# Minibinder substitutions against NAD(+) diphosphatase

The target was an NAD(+) diphosphatase from Alphaproteobacteria.

Target sequence: MKDAAIMGQAKAMIDWHNRHGFCANCGARSALMDGGWRRVCPECKTEHFPRTDPVVIMLAVNGDACLVGRNARFPGNFYSALAGFMEPGESIEEAVQRELMEEVACKVGKVHYHSTQPWPFPSSLMIGCIAEAESRDFKPDGTEIADAMWLPREKAKRLIEGERMPDISVPPAVAIAHHLIKAFANGEY

Starting minibinder: QHLTPAERRLERALRDVRGALRYLKAHGVTEAEDIYSVISTRLPTHEWDDETIRSVIRLVEDFVQ

The predicted pose of the binder on its target:
């Protein structure tokens, strides 16, 4: 845990310097400052700082089922919580509501914050949420999400406890989506 | 660099995936389906063209063998 966080920070810092060697304001080569925590443009004096980009990842729930989706572009029968980058000007709740509507046409109301997880590949912060779906209506968008299903709480619990099934797998415990599904499976939502 | 925009996007995607693979291996994640479930929710895979997707799949297959 502690070692992974240190390695993640180092990876994110190295990546940022490799990708951001020039000033975004004027195009001149920037200079490394503060031991790598800042770059400064010598021409226009604009300061540049490492990025952390927020991504919401959310599990819609309705009664005793949660909504999981599968990416059609990769092989296998894995299903996970849906995710998407926050847009400028959005709250976490608005981003969750928008992403669920865009990807699977699922209308949700109340959004609960669950946890966060750094994902420095390259610079994301995953923000895990549970969203209360107003119905079980959904329609995958056909571009990213090929299939979605309402996963019953009992089946979710078996999967989280490690049962292998031929028709579905869920994310591993290193993934924040695993813990969203686990919280649902254990009755926390 | 002399890379086209498409080649630069592919190079970036593969670099991000390699970083994720090292992290996942360090946490005991060795099955391709588990790797795909993490990659598909955490990286901007909707922006990847079919060549990039195929390249990522090959990279994951090589990694898990």
């Amino acid at each position: 845990m502690k070692d992974a966080a240190i390695m993640g920070q180092a990876k994110a810092m190295i990546d940022w310097h490799n990708r951001h060697g020039f000033c975004a304001n004027c195009g001149a080569r920037s200079a490394l400052m503060d031991g790598g925590w800042r770059r400064v443009c010598p021409e226009c004096k604009t300061e540049h700082f490492p990025r952390t980009d927020p991504v919401v990842i959310m599990l819609a729930v309705n009664g005793d089922a949660c909504l999981v989706g599968r990416n059609a572009r990769f092989p296998g029968n894995f299903y996970s919580a849906l995710a998407g980058f926050m847009e400028p000007g959005e709250s976490i709740e608005e981003a969750v509501q928008r992403e669920l509507m865009e990807e699977v046409a699922c209308k949700v109301g109340k959004v609960h914050y669950h946890s966060t997880q750094p994902w420095p590949f390259p610079s994301s912060l995953m923000i895990g949420c549970i969203a209360e779906a107003e119905s079980r209506d959904f329609k995958p968008d056909g571009t990213e999400i090929a299939d979605a299903m309402w996963l019953p709480r009992e089946k979710a619990k078996r999967l989280i406890e490690g049962e292998r099934m031929p028709d579905i797998s869920v994310p591993p415990a290193v993934a924040i989506a695993h813990h969203l599904i686990k919280a649902f499976a254990n009755g926390e939502y | 660099q002399h890379l086209t925009p498409a080649e630069r996007r592919l190079e970036r995607a593969l670099r991000d995936v390699r970083g994720a693979l090292r992290y996942l291996k360090a946490h005991g994640v060795t099955e391709a389906e588990d790797i795909y479930s993490v990659i598909s929710t955490r990286l901007p895979t909707h922006e990847w063209d079919d060549e990039t997707i195929r390249s990522v799949i090959r990279l994951v297959e090589d990694f898990v063998q």

All structures and effects on binding described here came from computation, and none was measured.

Variant 1. T41N changed a residue in the binder's second helix that only grazed target I57, S80, A81, A83 and M126. Predicted binding strength was higher than for the starting design. N41 hydrogen-bonded to the backbone of target A81 and rested against A83. Its amide probably reached a polar partner that the shorter threonine could not use well. This variant became the parent, the best design so far, on which further substitutions were made.

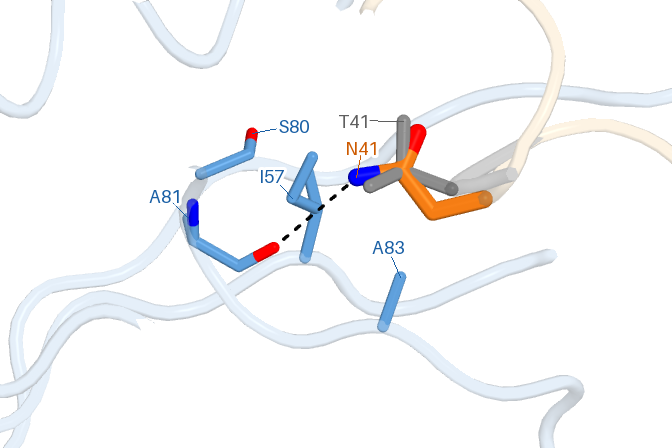
T41N near target I57, S80, A81 and A83, with the old side chain in gray, the new one in orange and target residues in blue. Throughout, dashed lines are the polar contacts of just the one model drawn; the text follows the consensus of the predictions, so the two can differ.

Variant 2. H46Y replaced a binder loop histidine that lay against target E144. Introducing it sharply decreased predicted affinity, and the parent was kept. The variant could not be placed reliably on the target, so no new contacts could be read. The larger ring may not have fitted beside this loop.

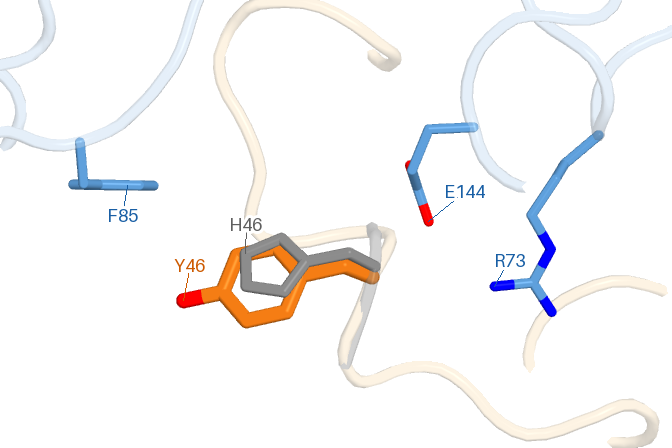
H46Y laid onto the parent's pose, with target R73, F85 and E144.

Variant 3. D16Y, Y36I, S40G and R42A were made together. In the binder's first helix, D16 formed a salt bridge with target R19 and touched F121 and P122. In the second, Y36 and S40 both met target F74 and F78, while R42 hydrogen-bonded to target Q117 and lay against W119 and M126. The set was predicted to reduce affinity greatly and was dropped. No dependable complex emerged. Losing a charge pair, trimming side chains and putting glycine in a helix could each have contributed.

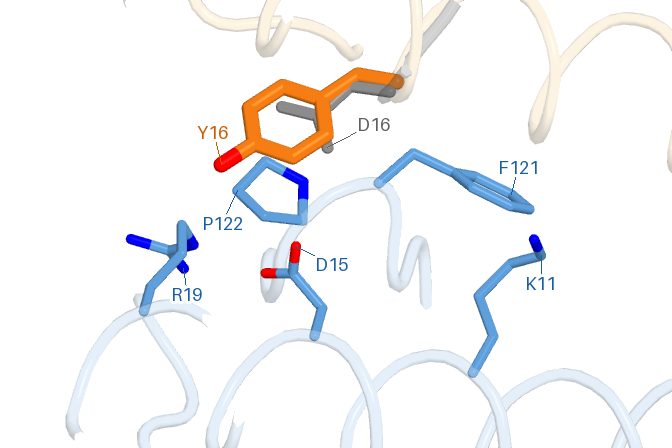
D16Y with target K11, D15, R19, F121 and P122.

Variant 4. This combined R12W, G19I, T45Y and V56F. Binder R12 sat against the like-charged target R19, G19 brushed target F121, and V56 brushed target F74. Binder T45 touched target F74 and made a backbone hydrogen bond to R73. Relative to the parent, the set weakened the modelled association and was not kept. W12 reached target N18 and R19, I19 met K11 and F121, Y45 added a hydrogen bond to N71, and F56 leaned on F74. These gains did not explain the result, although binder I57 lost its contact with target F74, perhaps through crowding.

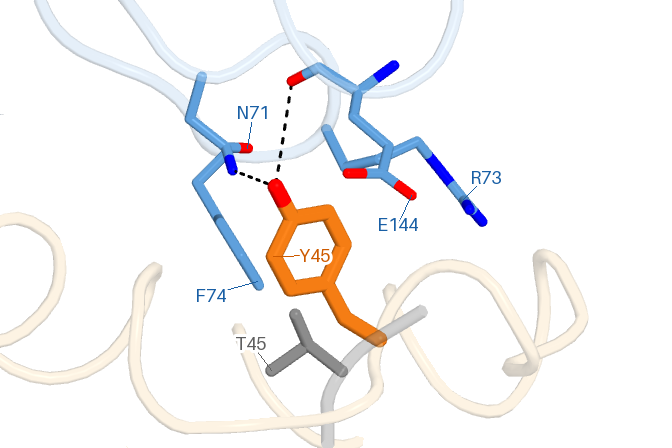
T45Y with target N71, R73, F74 and E144.

Variant 5. The substitutions were R22E, H27Y, L43M and T45V. Binder R22 had no consistent partner, H27 touched target V174, and L43 skimmed target W119, F121 and P122. T45 lay beside target R73 and F74 as before. The combination was predicted to be favorable for binding and became the parent. Y27 extended to target M1 and A4, hydrogen-bonding to the M1 backbone, and M43 settled against target W119 and F121. V45 kept the backbone bond to target R73, while E22 still had no regular partner. Fuller nonpolar contact was a plausible cause, but no substitution could be credited alone.

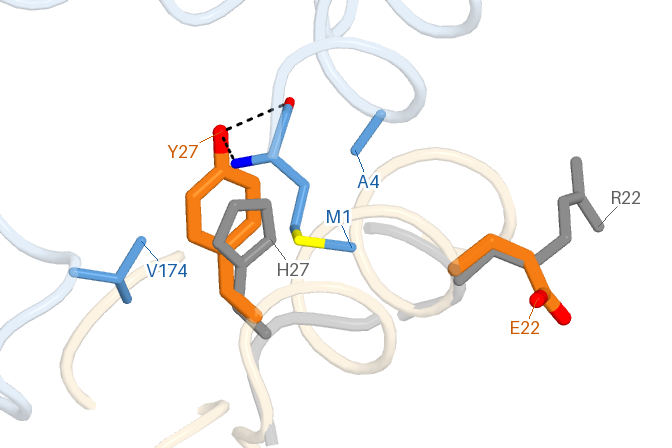
H27Y and R22E, with target M1, A4 and V174.

Variant 6. D16M, E33W, I39K and R42Y came next. Binder D16 paired with target K11 and R19, and E33 hydrogen-bonded to the backbone of target N77 and F78. I39 lightly touched target F74 and W119, while R42 contacted target Q117, W119, S124 and M126. Predicted binding strength was far lower than for the parent, which stayed in place. The position of the binder was too uncertain to interpret. Lost salt bridges, bulky rings or a new charge near aromatic residues could have been responsible.

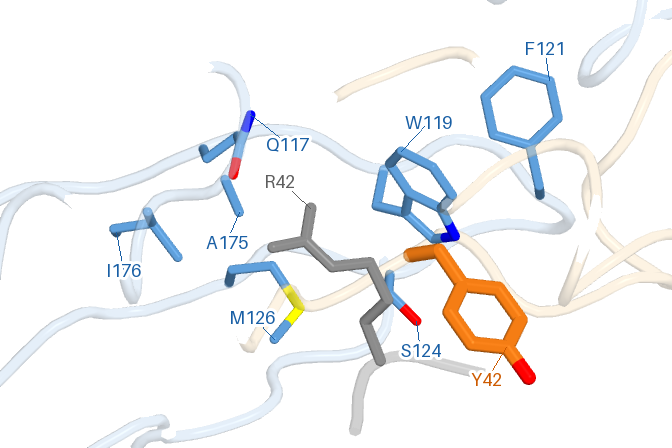
R42Y laid onto the parent's pose, with target Q117, W119, F121, S124 and M126.

Variant 7. R42Q altered the arginine that hydrogen-bonded to target Q117 and rested on W119 and M126. Introducing it increased predicted affinity, and it was carried forward as the parent. Q42 retained the contacts with target W119 and M126 without the hydrogen bonds to Q117 and S124. Elsewhere, binder P44 gained contact with target P122, and binder Y27 lost its bond to target M1. A neutral side chain of moderate length probably suited this largely nonpolar site better, since burying a charge is costly.

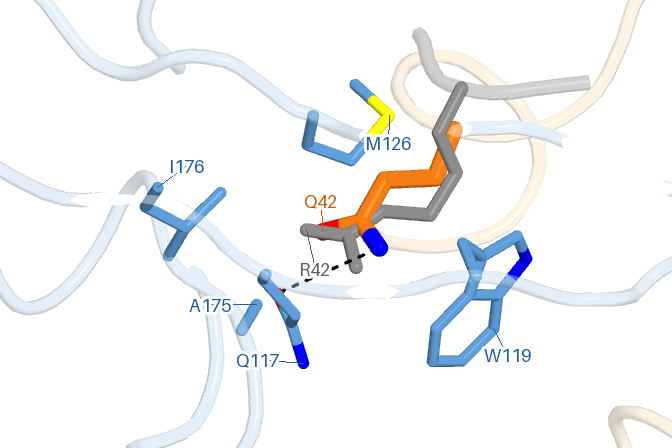
R42Q with target Q117, W119, M126, A175 and I176.

Variant 8. S37Y enlarged a small residue in the binder's second helix that lay against target F78. Compared with the parent, it was predicted to reduce affinity and was discarded. Y37 touched target F78, S80, P171 and P172, while binder V29 lost contact with target P172 and gained V174. The ring may have been too large for the space, shifting its neighbors even as it touched more of the target.

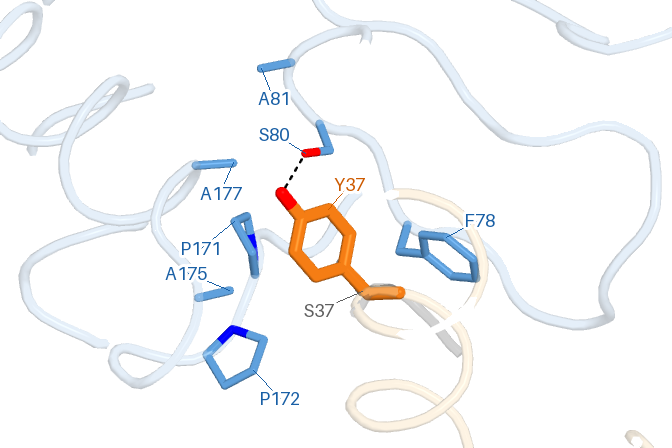
S37Y with target F78, S80, P171 and P172.

Variant 9. Y36F removed the hydroxyl from a binder ring that sat against target F74, P75 and F78. Relative to the parent, it did not appreciably alter the modelled association, and Y36 was retained. F36 met the same target residues, suggesting that the ring supplied the useful contact and the hydroxyl added little.

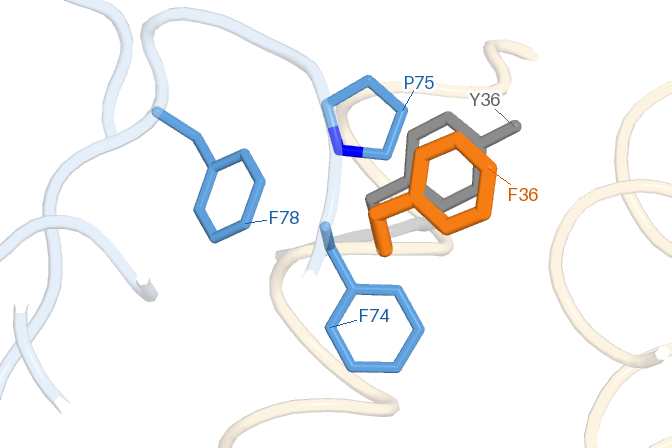
Y36F with target F74, P75 and F78.

Variant 10. Y23F, D34N, Y36K and Q42S were combined. Binder Y23 touched target A4, W119 and F121, and D34 touched target P172. Y36 covered target F74, P75 and F78, and Q42 met target W119 and M126. The set was predicted to be strongly unfavorable for binding and was not adopted. F23 exchanged target A4 for V174, and N34 stayed on P172. K36 lost target P75, and S42 no longer reached M126. Thinner coverage of both aromatic patches was a likely cause, though the individual effects were not separated.

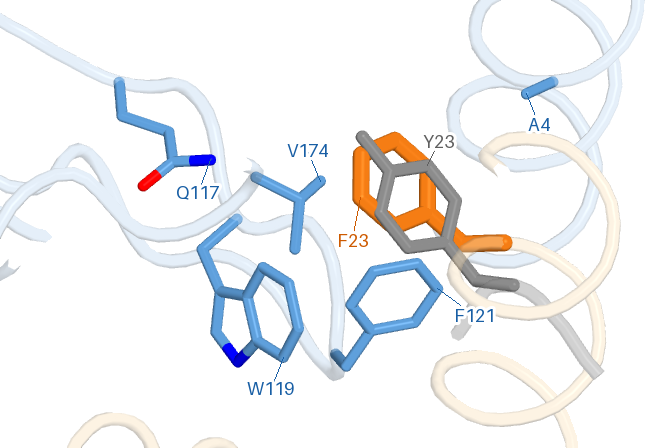
Y23F with target A4, Q117, W119, F121 and V174.

Variant 11. This carried A26G, D34E, Y36E and N41H. Binder A26 was in marginal contact with target M1, D34 lay on target P172, and Y36 on target F74, P75 and F78. N41 hydrogen-bonded to target S80 and the A81 backbone. Predicted binding strength fell far below that of the parent, which was kept. No trustworthy binding arrangement was found. Placing an acid against phenylalanines and removing the amide at binder position 41 were both plausible liabilities.

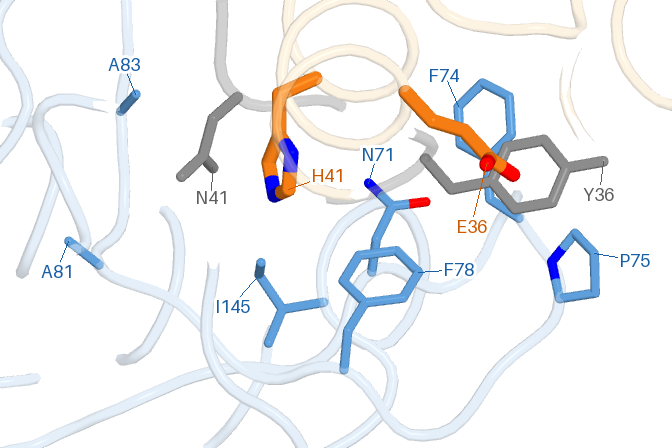
N41H and Y36E laid onto the parent's pose, with target N71, F74, P75, F78, A81 and A83.

Variant 12. R15Y, Y23W, Y27H and W48Y were introduced together. Binder R15 was near the like-charged target R19, Y23 touched target A4, W119 and F121, and Y27 touched target M1 and V174. W48 met target F74 and made a backbone hydrogen bond to R73. The set left predicted affinity essentially unchanged, so the parent remained. Y15 hydrogen-bonded to target D15, and W23 covered W119, F121 and V174. H27 only grazed target V174, and Y48 kept the backbone bond but lost F74. Gains and losses may have cancelled.

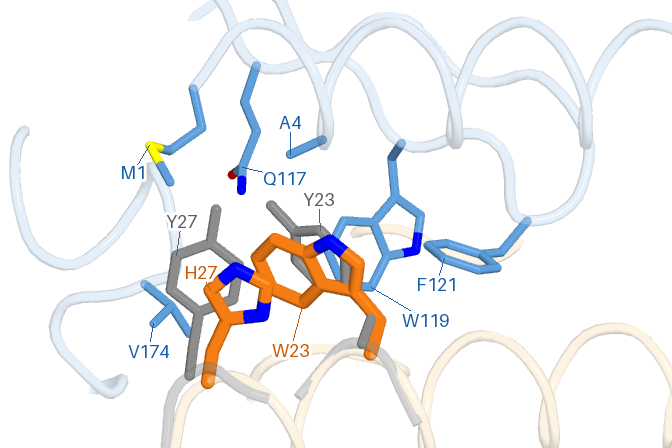
Y23W and Y27H with target M1, A4, W119, F121 and V174.

Variant 13. A26I enlarged a residue in the binder's first helix that scarcely reached target M1. It was predicted to preserve affinity at about the parent's level and was not carried forward. I26 made only glancing contact with target A4 and M7, so the position probably lay too near the edge of the interface for the added bulk to matter.

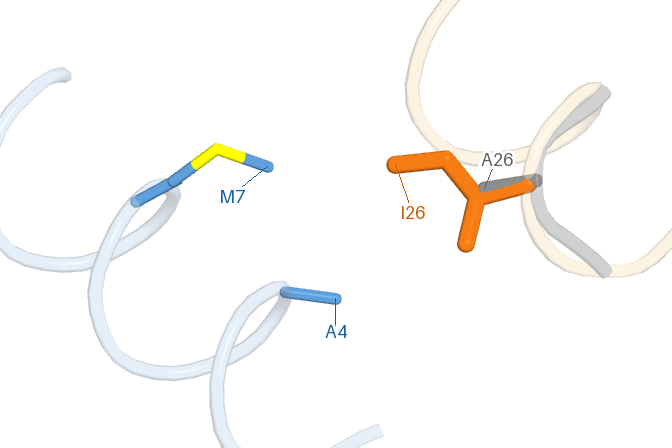
A26I with target A4 and M7.

Variant 14. E33Q neutralized a binder glutamate that touched target G76 and F78 and hydrogen-bonded to S169 and the N77 backbone. The modelled association was about the same as the parent's, and E33 stayed. Q33 kept both hydrogen bonds and the contact with target F78, suggesting that the negative charge was dispensable.

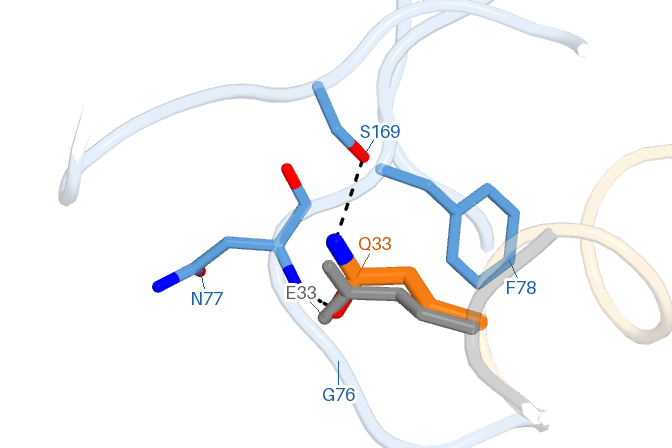
E33Q with target G76, N77, F78 and S169.

Variant 15. E33D shortened the same glutamate, which lay along target G76, N77, F78 and S169. It was predicted to be roughly neutral for binding and was not adopted. D33 kept only the hydrogen bond to the target N77 backbone. That bond, common to all three residues, may have been sufficient, or small gains elsewhere may have offset the losses.

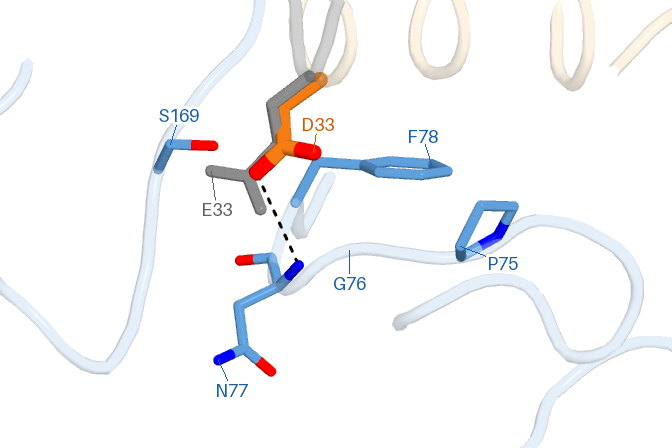
E33D with target P75, G76, N77, F78 and S169.

The best design overall was variant 7, carrying R22E, H27Y, T41N, R42Q, L43M and T45V. It was predicted to bind far better than the starting design, with a confidently modelled interface.

Final minibinder: QHLTPAERRLERALRDVRGALEYLKAYGVTEAEDIYSVISNQMPVHEWDDETIRSVIRLVEDFVQ

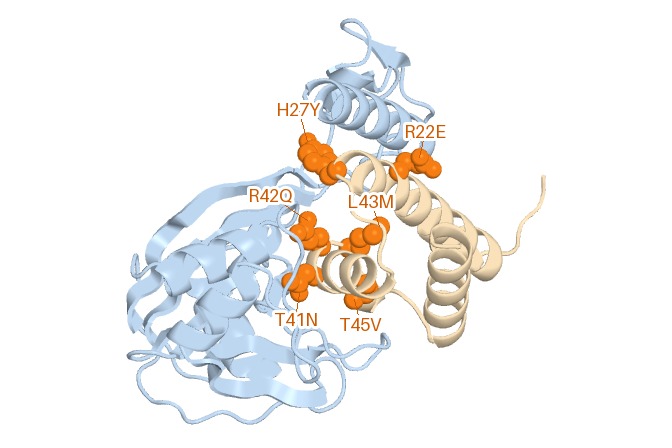
The final complex, with the target in pale blue, the binder in pale orange and side chains that differ from the start as orange spheres.

The predictions favored a binder that covered two aromatic patches on the target. Target F74, P75 and F78 were met by an aromatic ring at binder position 36, either tyrosine or phenylalanine, with S37, S40, V45, W48, I53 and I57 around it. Target W119 and F121 were met by an aromatic residue at binder position 23 and by nonpolar A20, L24, V38 and M43. The clearest individual preferences were for neutral amides: binder N41 for hydrogen bonding to target S80 and A81, and binder Q42 against target W119 and M126.

Around these patches, binder D16 paired with target K11 and R19, and binder D50 with target R73, although neither was tested alone. Binder Y27, M43 and V45 were supported only as part of a group. Position 33 accepted glutamate, glutamine or aspartate, and position 26 accepted alanine or isoleucine.

The predictions argued against tyrosine at binder position 37 and, strongly, at position 46. Every variant that removed the acid at position 16, removed the ring at 36, or put alanine, serine or tyrosine at 42 also did much worse, though always alongside other substitutions. Bulk that merely added contacts was not a reliable route to higher predicted affinity.